# Nanobody variants against a minor capsid protein

The surface we are looking at belongs to a minor capsid protein. It consists of an exposed strand, the loop leading into it, and side chains from neighbouring strands, and our binder, a nanobody, lies across it.

The target sequence: MRYNKRVSFSKETKGSYNPKTSKYDVKEQVYNEVPCNISPLSPQRTNLEYGDVTKDINVIRLNGYFEPQVTHAYIKGVKHIITKRIDYEHDTVFYAEEVK

The starting nanobody: EVQLLESGGGEVQPGGSLRLSCAASGFTVSLAPMSWYRQAPGKQREWVSTILISGTTYYAESVKGRFTISRDNAKNTLYLQMSSLRAEDTAVYYCAAATNRITTVTPGDEESFNYWGQGTLVTVKP

Predicted complex (target, then binder):
């Protein structure tokens, strides 16, 4: 398997402006340009797992275990919501749906 | 390898408008949190605005409603549209990016940003 694609991940928390610090109480954790393999989930598997063959699901396979908790993925700058995570013995796989 | 180059500064009358540009190379603008900062003569560097990788934008209270941060992926460029300019906006404006492989960004916290441009001077006449 080749890991010639790149994906960025984020985990976001929302916050509000804090006038005492002149800063927002918000965090964006970012994991930039992680090597990966990306393939579309087949229509057959998409229907089996999501009940909708029209969903556009990307399967993102990492070369190794990915310890951080993340909620979103960005493929060529396109935002995706992570809908499923599977940790195998030696690697992590994410299923991600494009946000429109 | 990573470079940030600001442009668009100059002299302007009060109430005027300017658009600052920050041309980026060595990384993709939409995949890194980015900010504008400014420093007036004799003052500490001050946070102006941040755009997160999510696209969410944040502004310092002093510029909210007058300044707009945006980015153009096709040109790999960050922008700051400034309007209703006042003398107090006179400063050197800096573009900053958080390009580390792993980072945590809080708007207003400059320690997250590992690359900075050289700055562009904005002068609002008294």
């Amino acid at each position: 398997m080749r890991y010639n694609k790149r994906v960025s991940f984020s985990k976001e928390t929302k916050g509000s402006y804090n006038p005492k610090t002149s800063k927002y109480d918000v965090k964006e954790q970012v994991y930039n340009e992680v090597p990966c393999n990306i393939s579309p989930l087949s229509p057959q598997r998409t229907n089996l797992e999501y009940g909708d063959v029209t969903k556009d699901i990307n399967v993102i396979r990492l070369n190794g275990y990915f310890e951080p908790q993340v909620t979103h993925a960005y493929i060529k700058g396109v935002k995706h919501i992570i809908t499923k995570r599977i940790d195998y013995e030696h690697d992590t796989v994410f299923y991600a749906e494009e946000v429109k | 390898e990573v470079q940030l180059l600001e442009s668009g500064g100059g002299e302007v009358q009060p109430g005027g408008s300017l658009r600052l540009s920050c041309a980026a190379s060595g990384f993709t603008v939409s995949l890194a949190p980015m900010s504008w900062y400014r420093q007036a003569p004799g003052k500490q560097r001050e946070w102006v605005s941040t755009i997160l990788i999510s696209g969410t934008t944040y502004y310092a209270e002093s510029v909210k409603g007058r300044f707009t941060i945006s980015r153009d992926n096709a040109k790999n460029t960050l922008y700051l549209q400034m309007s209703s300019l006042r003398a107090e906006d006179t400063a050197v404006y800096y573009c900053a990016a958080a390009t580390n492989r792993i980072t945590t960004v809080t708007p207003g916290d400059e320690e997250s940003f590992n690359y900075w441009g050289q700055g562009t001077l904005v002068t609002v006449k008294p």

Nothing here is measured in a lab: the structures are computed, and each effect is judged by how a prediction rates the interface. Numbering runs sequentially along each chain and follows no antibody scheme.

In the starting model, the binder's CDR3 runs beside the target strand, pairing backbone to backbone with target Glu28, Val30 and Asn32. CDR1 and CDR2 cover target Glu28, Val30 and Tyr74, while binder Trp47, Tyr58 and Pro107 gather around Tyr24 in the target's loop. Every change is made in the binder, and we compare each candidate with the baseline, meaning the best design so far.

1. We begin in CDR2 with L52I, which is a poorer predicted binder than the baseline. Leu52 rests against target Glu28, but the candidate cannot be placed on the target with confidence. Isoleucine branches closer to the backbone, so we might infer that shape matters here even when size and hydrophobicity are preserved.

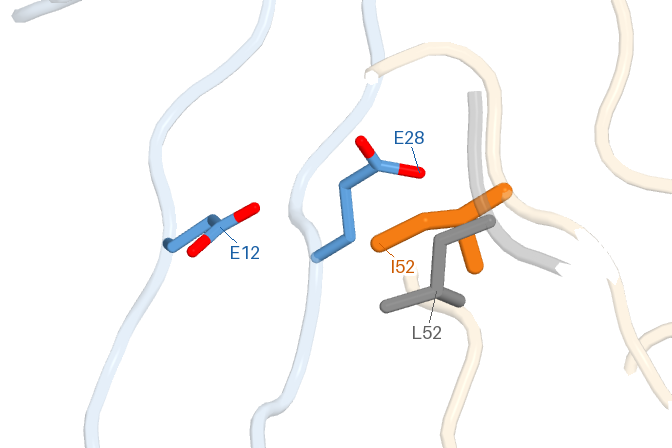
L52I is shown beside target Glu12 and Glu28, with the old side chain in gray, the new one in orange and the target's residues in blue. Here and below, any dashes link polar atoms that lie close in one sampled model; the text follows the consensus of the predictions, so the two can differ.

2. S54L, also in CDR2, is predicted to be damaging. Ser54 makes a backbone hydrogen bond with target Glu28, and the leucine model is too uncertain to tell us what becomes of it. A larger, nonpolar side chain plausibly sits badly beside this charged part of the target.

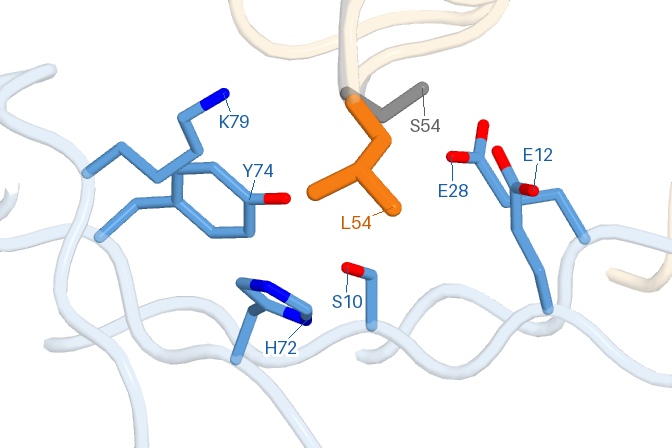
S54L is shown with target residues including Glu12, Glu28 and Lys79.

3. With P107F in CDR3, the candidate is expected to be a much weaker binder. Pro107 nestles against target Tyr24 and Val26, whereas phenylalanine yields no reliable arrangement. Those neighbours offer hydrophobic surface, so the likelier difficulty is finding room for the aromatic ring.

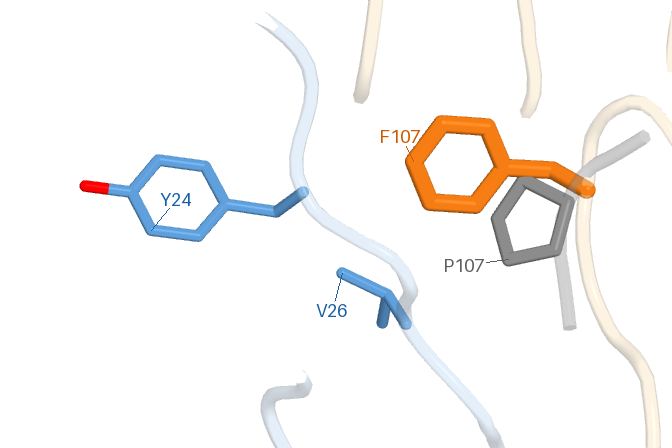
P107F is shown beside target Tyr24 and Val26.

4. T104Y, another CDR3 change, gives a far poorer predicted binder. Thr104 lies against target Lys27 and Gln29, in the middle of the paired strands. We have no trustworthy contacts for tyrosine, but a compact threonine may fit between those long side chains where a ring cannot.

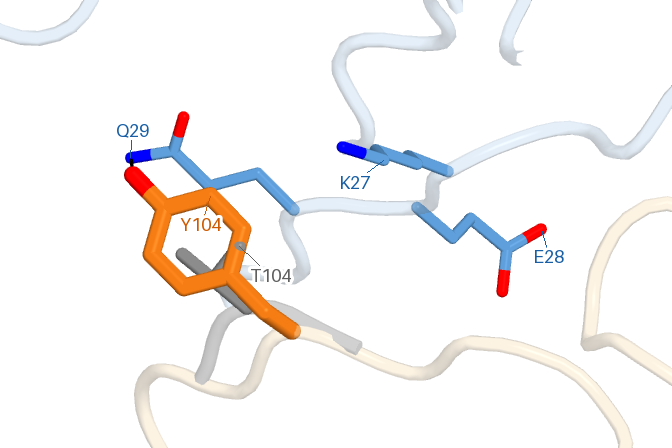
T104Y is shown with target Lys27, Glu28 and Gln29.

5. Back in CDR2, S54N is predicted to be severely damaging. Where serine has its backbone hydrogen bond with target Glu28, asparagine leaves the binding geometry unresolved. Since polar asparagine and nonpolar leucine both fare badly, polarity alone seems insufficient, and the position may need serine's small size or its hydroxyl.

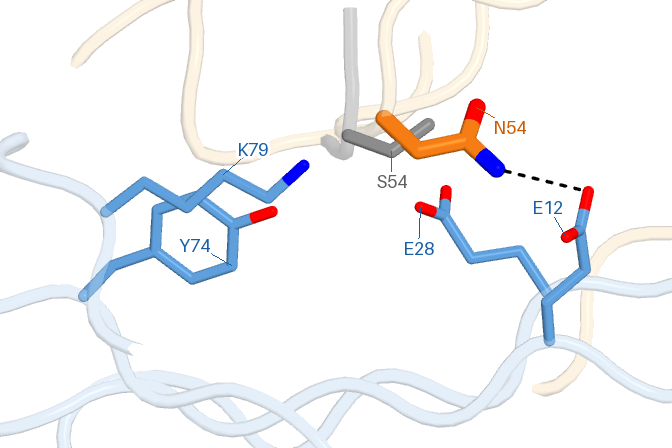
S54N is shown among target Glu12, Glu28, Tyr74 and Lys79.

6. The CDR3 pair R101S+T103V is expected to be a weaker binder. In the baseline, Arg101 pairs its backbone with target Asn32, and Thr103 both pairs with and leans on target Val30. Serine and valine could in principle keep those backbone bonds, but the modelled complex is too doubtful to check, and we cannot assign the loss to either change.

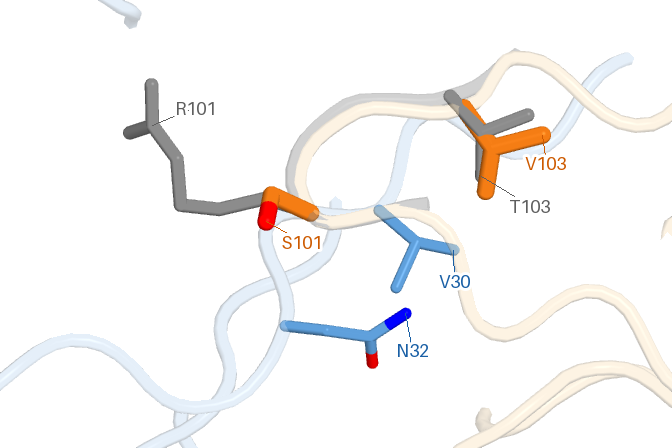
R101S+T103V is shown with target Val30 and Asn32.

7. In CDR1, L31T makes a poorer predicted binder. Leu31 lies against target Tyr74, and no dependable placement emerges with threonine. A shorter, more polar side chain would presumably cover that aromatic ring less well. Our baseline is still the starting design.

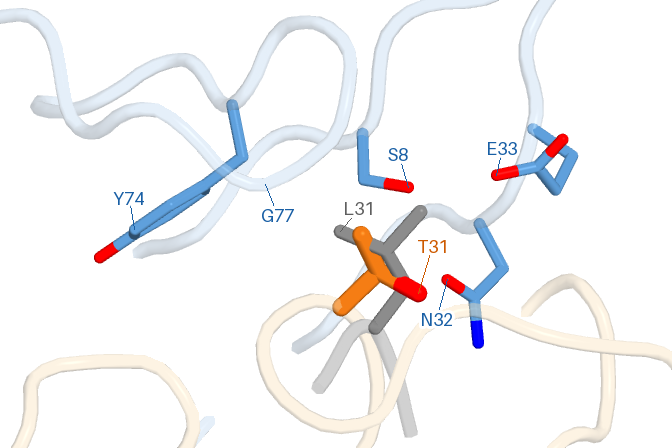
L31T is shown with target residues including Asn32 and Tyr74.

8. P107V, in CDR3, is expected to be a stronger binder. Proline touches target Tyr24 and Val26 but has no amide hydrogen to donate. Valine keeps the Val26 contact and adds a backbone-to-backbone hydrogen bond with it, while binder Thr106 gives up its own bond to that backbone. The gain probably comes from extending the strand pairing with a side chain that fits, since phenylalanine also has an amide hydrogen and fares badly. We carry P107V forward.

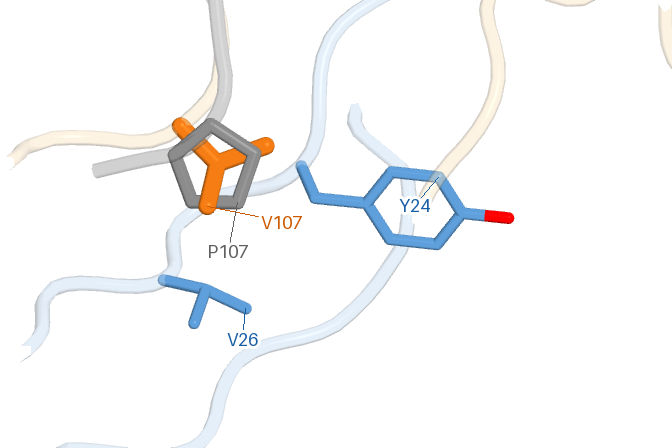
P107V is shown beside target Tyr24 and Val26.

9. I53R+R101L, spanning CDR2 and CDR3, is predicted to be damaging. Ile53 contacts target Ser10, Glu28, Val30 and Tyr74. Arginine keeps Val30, Tyr74 and the backbone bond with Glu28, and trades the remaining packing for hydrogen bonds to target Ser8 and the Phe9 backbone. Leu101 preserves the pairing with target Asn32 and adds contact with Asn32 and Glu33. Nearby, binder Asn100 gains a backbone bond with Asn32, as binder Leu31 loses its own and meets target Gly77. Added contacts evidently guarantee nothing, and either change could be responsible.

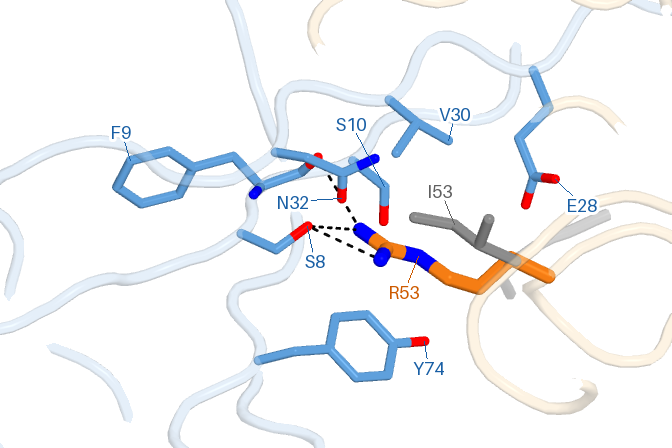
I53R is shown with target residues including Ser8, Phe9, Val30 and Tyr74.

10. Now take R101V alone, which is a poorer predicted binder. Valine pairs with the backbone of target Asn32 just as arginine does, so the contacts do not explain the result. It does suggest that losing arginine may contribute to the outcomes of candidates 6 and 9.

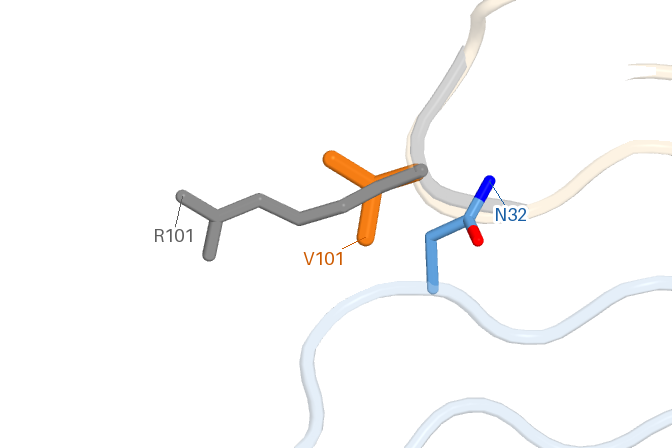
R101V is shown next to target Asn32.

11. I53V, in CDR2, is predicted to be advantageous. The shorter valine lets go of target Ser10 but still sits against Glu28, Val30 and Tyr74, and it keeps the backbone bond with Glu28. Binder Asn100 also gains a backbone hydrogen bond with target Asn32. Perhaps a smaller hydrophobic residue lets the surrounding loops settle more comfortably. I53V joins P107V in the baseline.

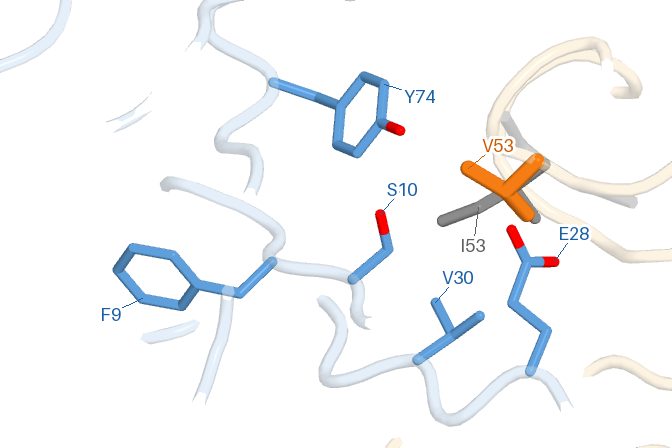
I53V is shown with target residues including Ser10, Glu28, Val30 and Tyr74.

12. With T103P+D109R in CDR3, we expect a weaker binder. Thr103 pairs with the backbone of target Val30, whereas proline only grazes Glu28, Gln29 and Val30. Asp109 has a salt bridge with target Lys23 in this baseline, and arginine forms one with target Asp25 instead. Binder Leu31 also loses target Tyr74, and binder Asn100 loses its bond with Asn32. Proline interrupting the strand pairing is a natural suspect, although this candidate does not isolate it.

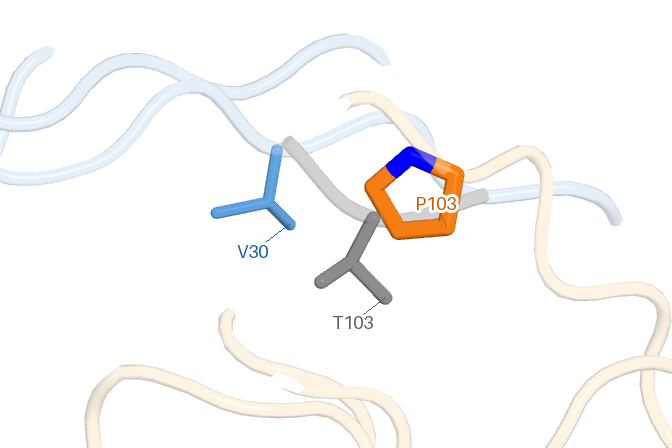
T103P is shown next to target Val30.

13. P33W, in CDR1, is a far poorer predicted binder. Pro33 sits on target Val30, while tryptophan reaches over to Val26 and Glu28, hydrogen bonding with the latter. Its neighbours rearrange: binder Val53 stops packing against Glu28, Ser54 switches a hydrogen bond from target Glu12 to Glu28, and Thr104 moves from target Gln29 to Lys27. The large ring appears to win its contacts by disturbing the centre of the interface.

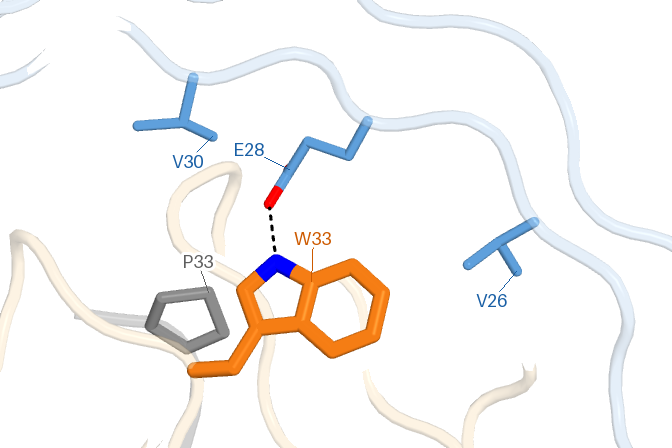
P33W is shown with target Val26, Glu28 and Val30.

14. The CDR3 combination I102A+D109Y is predicted to be tolerated, coming out about level with the baseline. Alanine still touches target Tyr31, as isoleucine does, and tyrosine stays against target Lys23 without the salt bridge. Unless the changes offset each other, neither the bulk at 102 nor the charge at 109 seems essential. We keep the baseline as it is.

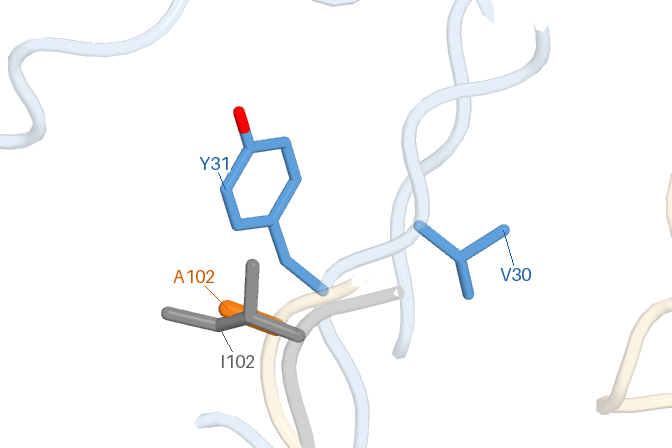
I102A is shown beside target Val30 and Tyr31.

15. T56S+N100G, in CDR2 and CDR3 respectively, gives a better predicted binder. Serine retains threonine's hydrogen bond to target Glu12, and glycine retains asparagine's backbone bond with target Asn32, so the contacts leave the gain unexplained. Smaller residues might make the same bonds with less strain, but we cannot credit either separately. Both changes enter the baseline.

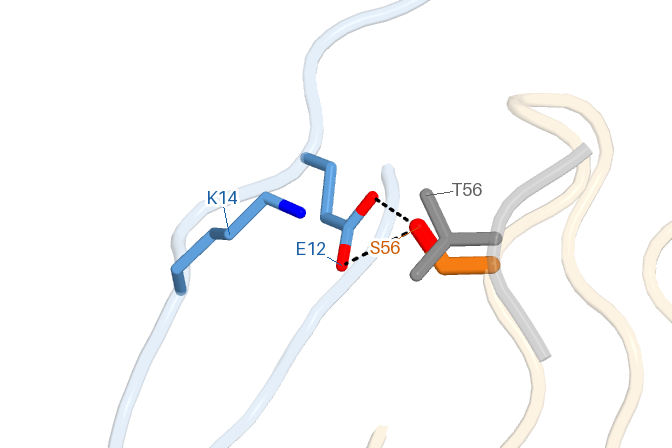
T56S is shown with target Glu12 and Lys14.

16. L31W, in CDR1, is expected to be a weaker binder. Tryptophan gives up leucine's contact with target Tyr74, lying against Glu33 with a backbone bond to Asn32, and binder Pro33 loses target Val30. Taken with L31T, this suggests that a medium-sized hydrophobic side chain suits the space beside Tyr74.

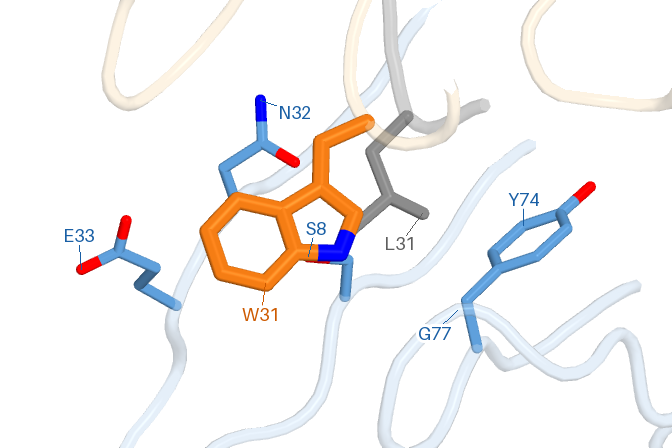
L31W is shown with target residues including Asn32, Glu33 and Tyr74.

The best design overall is candidate 15, which carries I53V+T56S+N100G+P107V. It is a far better predicted binder than the start, and its interface is modelled with confidence.

Its sequence: EVQLLESGGGEVQPGGSLRLSCAASGFTVSLAPMSWYRQAPGKQREWVSTILVSGSTYYAESVKGRFTISRDNAKNTLYLQMSSLRAEDTAVYYCAAATGRITTVTVGDEESFNYWGQGTLVTVKP

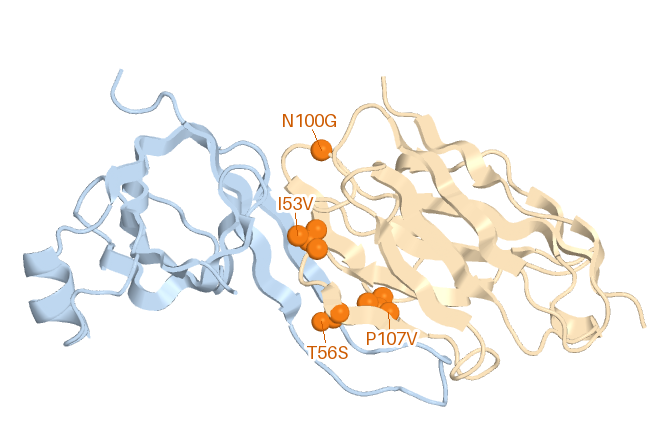
The whole final complex is shown with the target in pale blue, the binder in pale orange and the side chains that differ from the start as orange spheres.

So what does this target want from a binder? The predictions favor a CDR3 that behaves as an extra strand, with binder Arg101, Thr103, Val105 and Val107 pairing with the backbones of target Asn32, Val30, Glu28 and Val26. Position 107 does best with a compact hydrophobic residue that can donate a backbone hydrogen bond. Threonine is preferred to tyrosine at 104, and arginine is worth keeping at 101, though its contacts do not tell us why.

Beside that strand, the predictions favor modest hydrophobic side chains, binder Leu31, Pro33 and Val53, over target Val30 and Tyr74, with binder Leu52 against target Glu12 and Glu28. Binder Ser54, Ser56 and Tyr58 offer hydroxyls to Glu12, and serine at 56 is favored together with glycine at 100. Binder Trp47, Tyr58 and Val107 cover Tyr24 in the target's loop, while binder positions 102 and 109 appear more forgiving.

They disfavor aromatic bulk at binder positions 31, 33, 104 and 107, branching near the backbone at 31 and 52, larger replacements for Ser54, and probably proline within the paired strand. In these models, the target is best served by continuous backbone pairing, with side chains compact enough to let it form.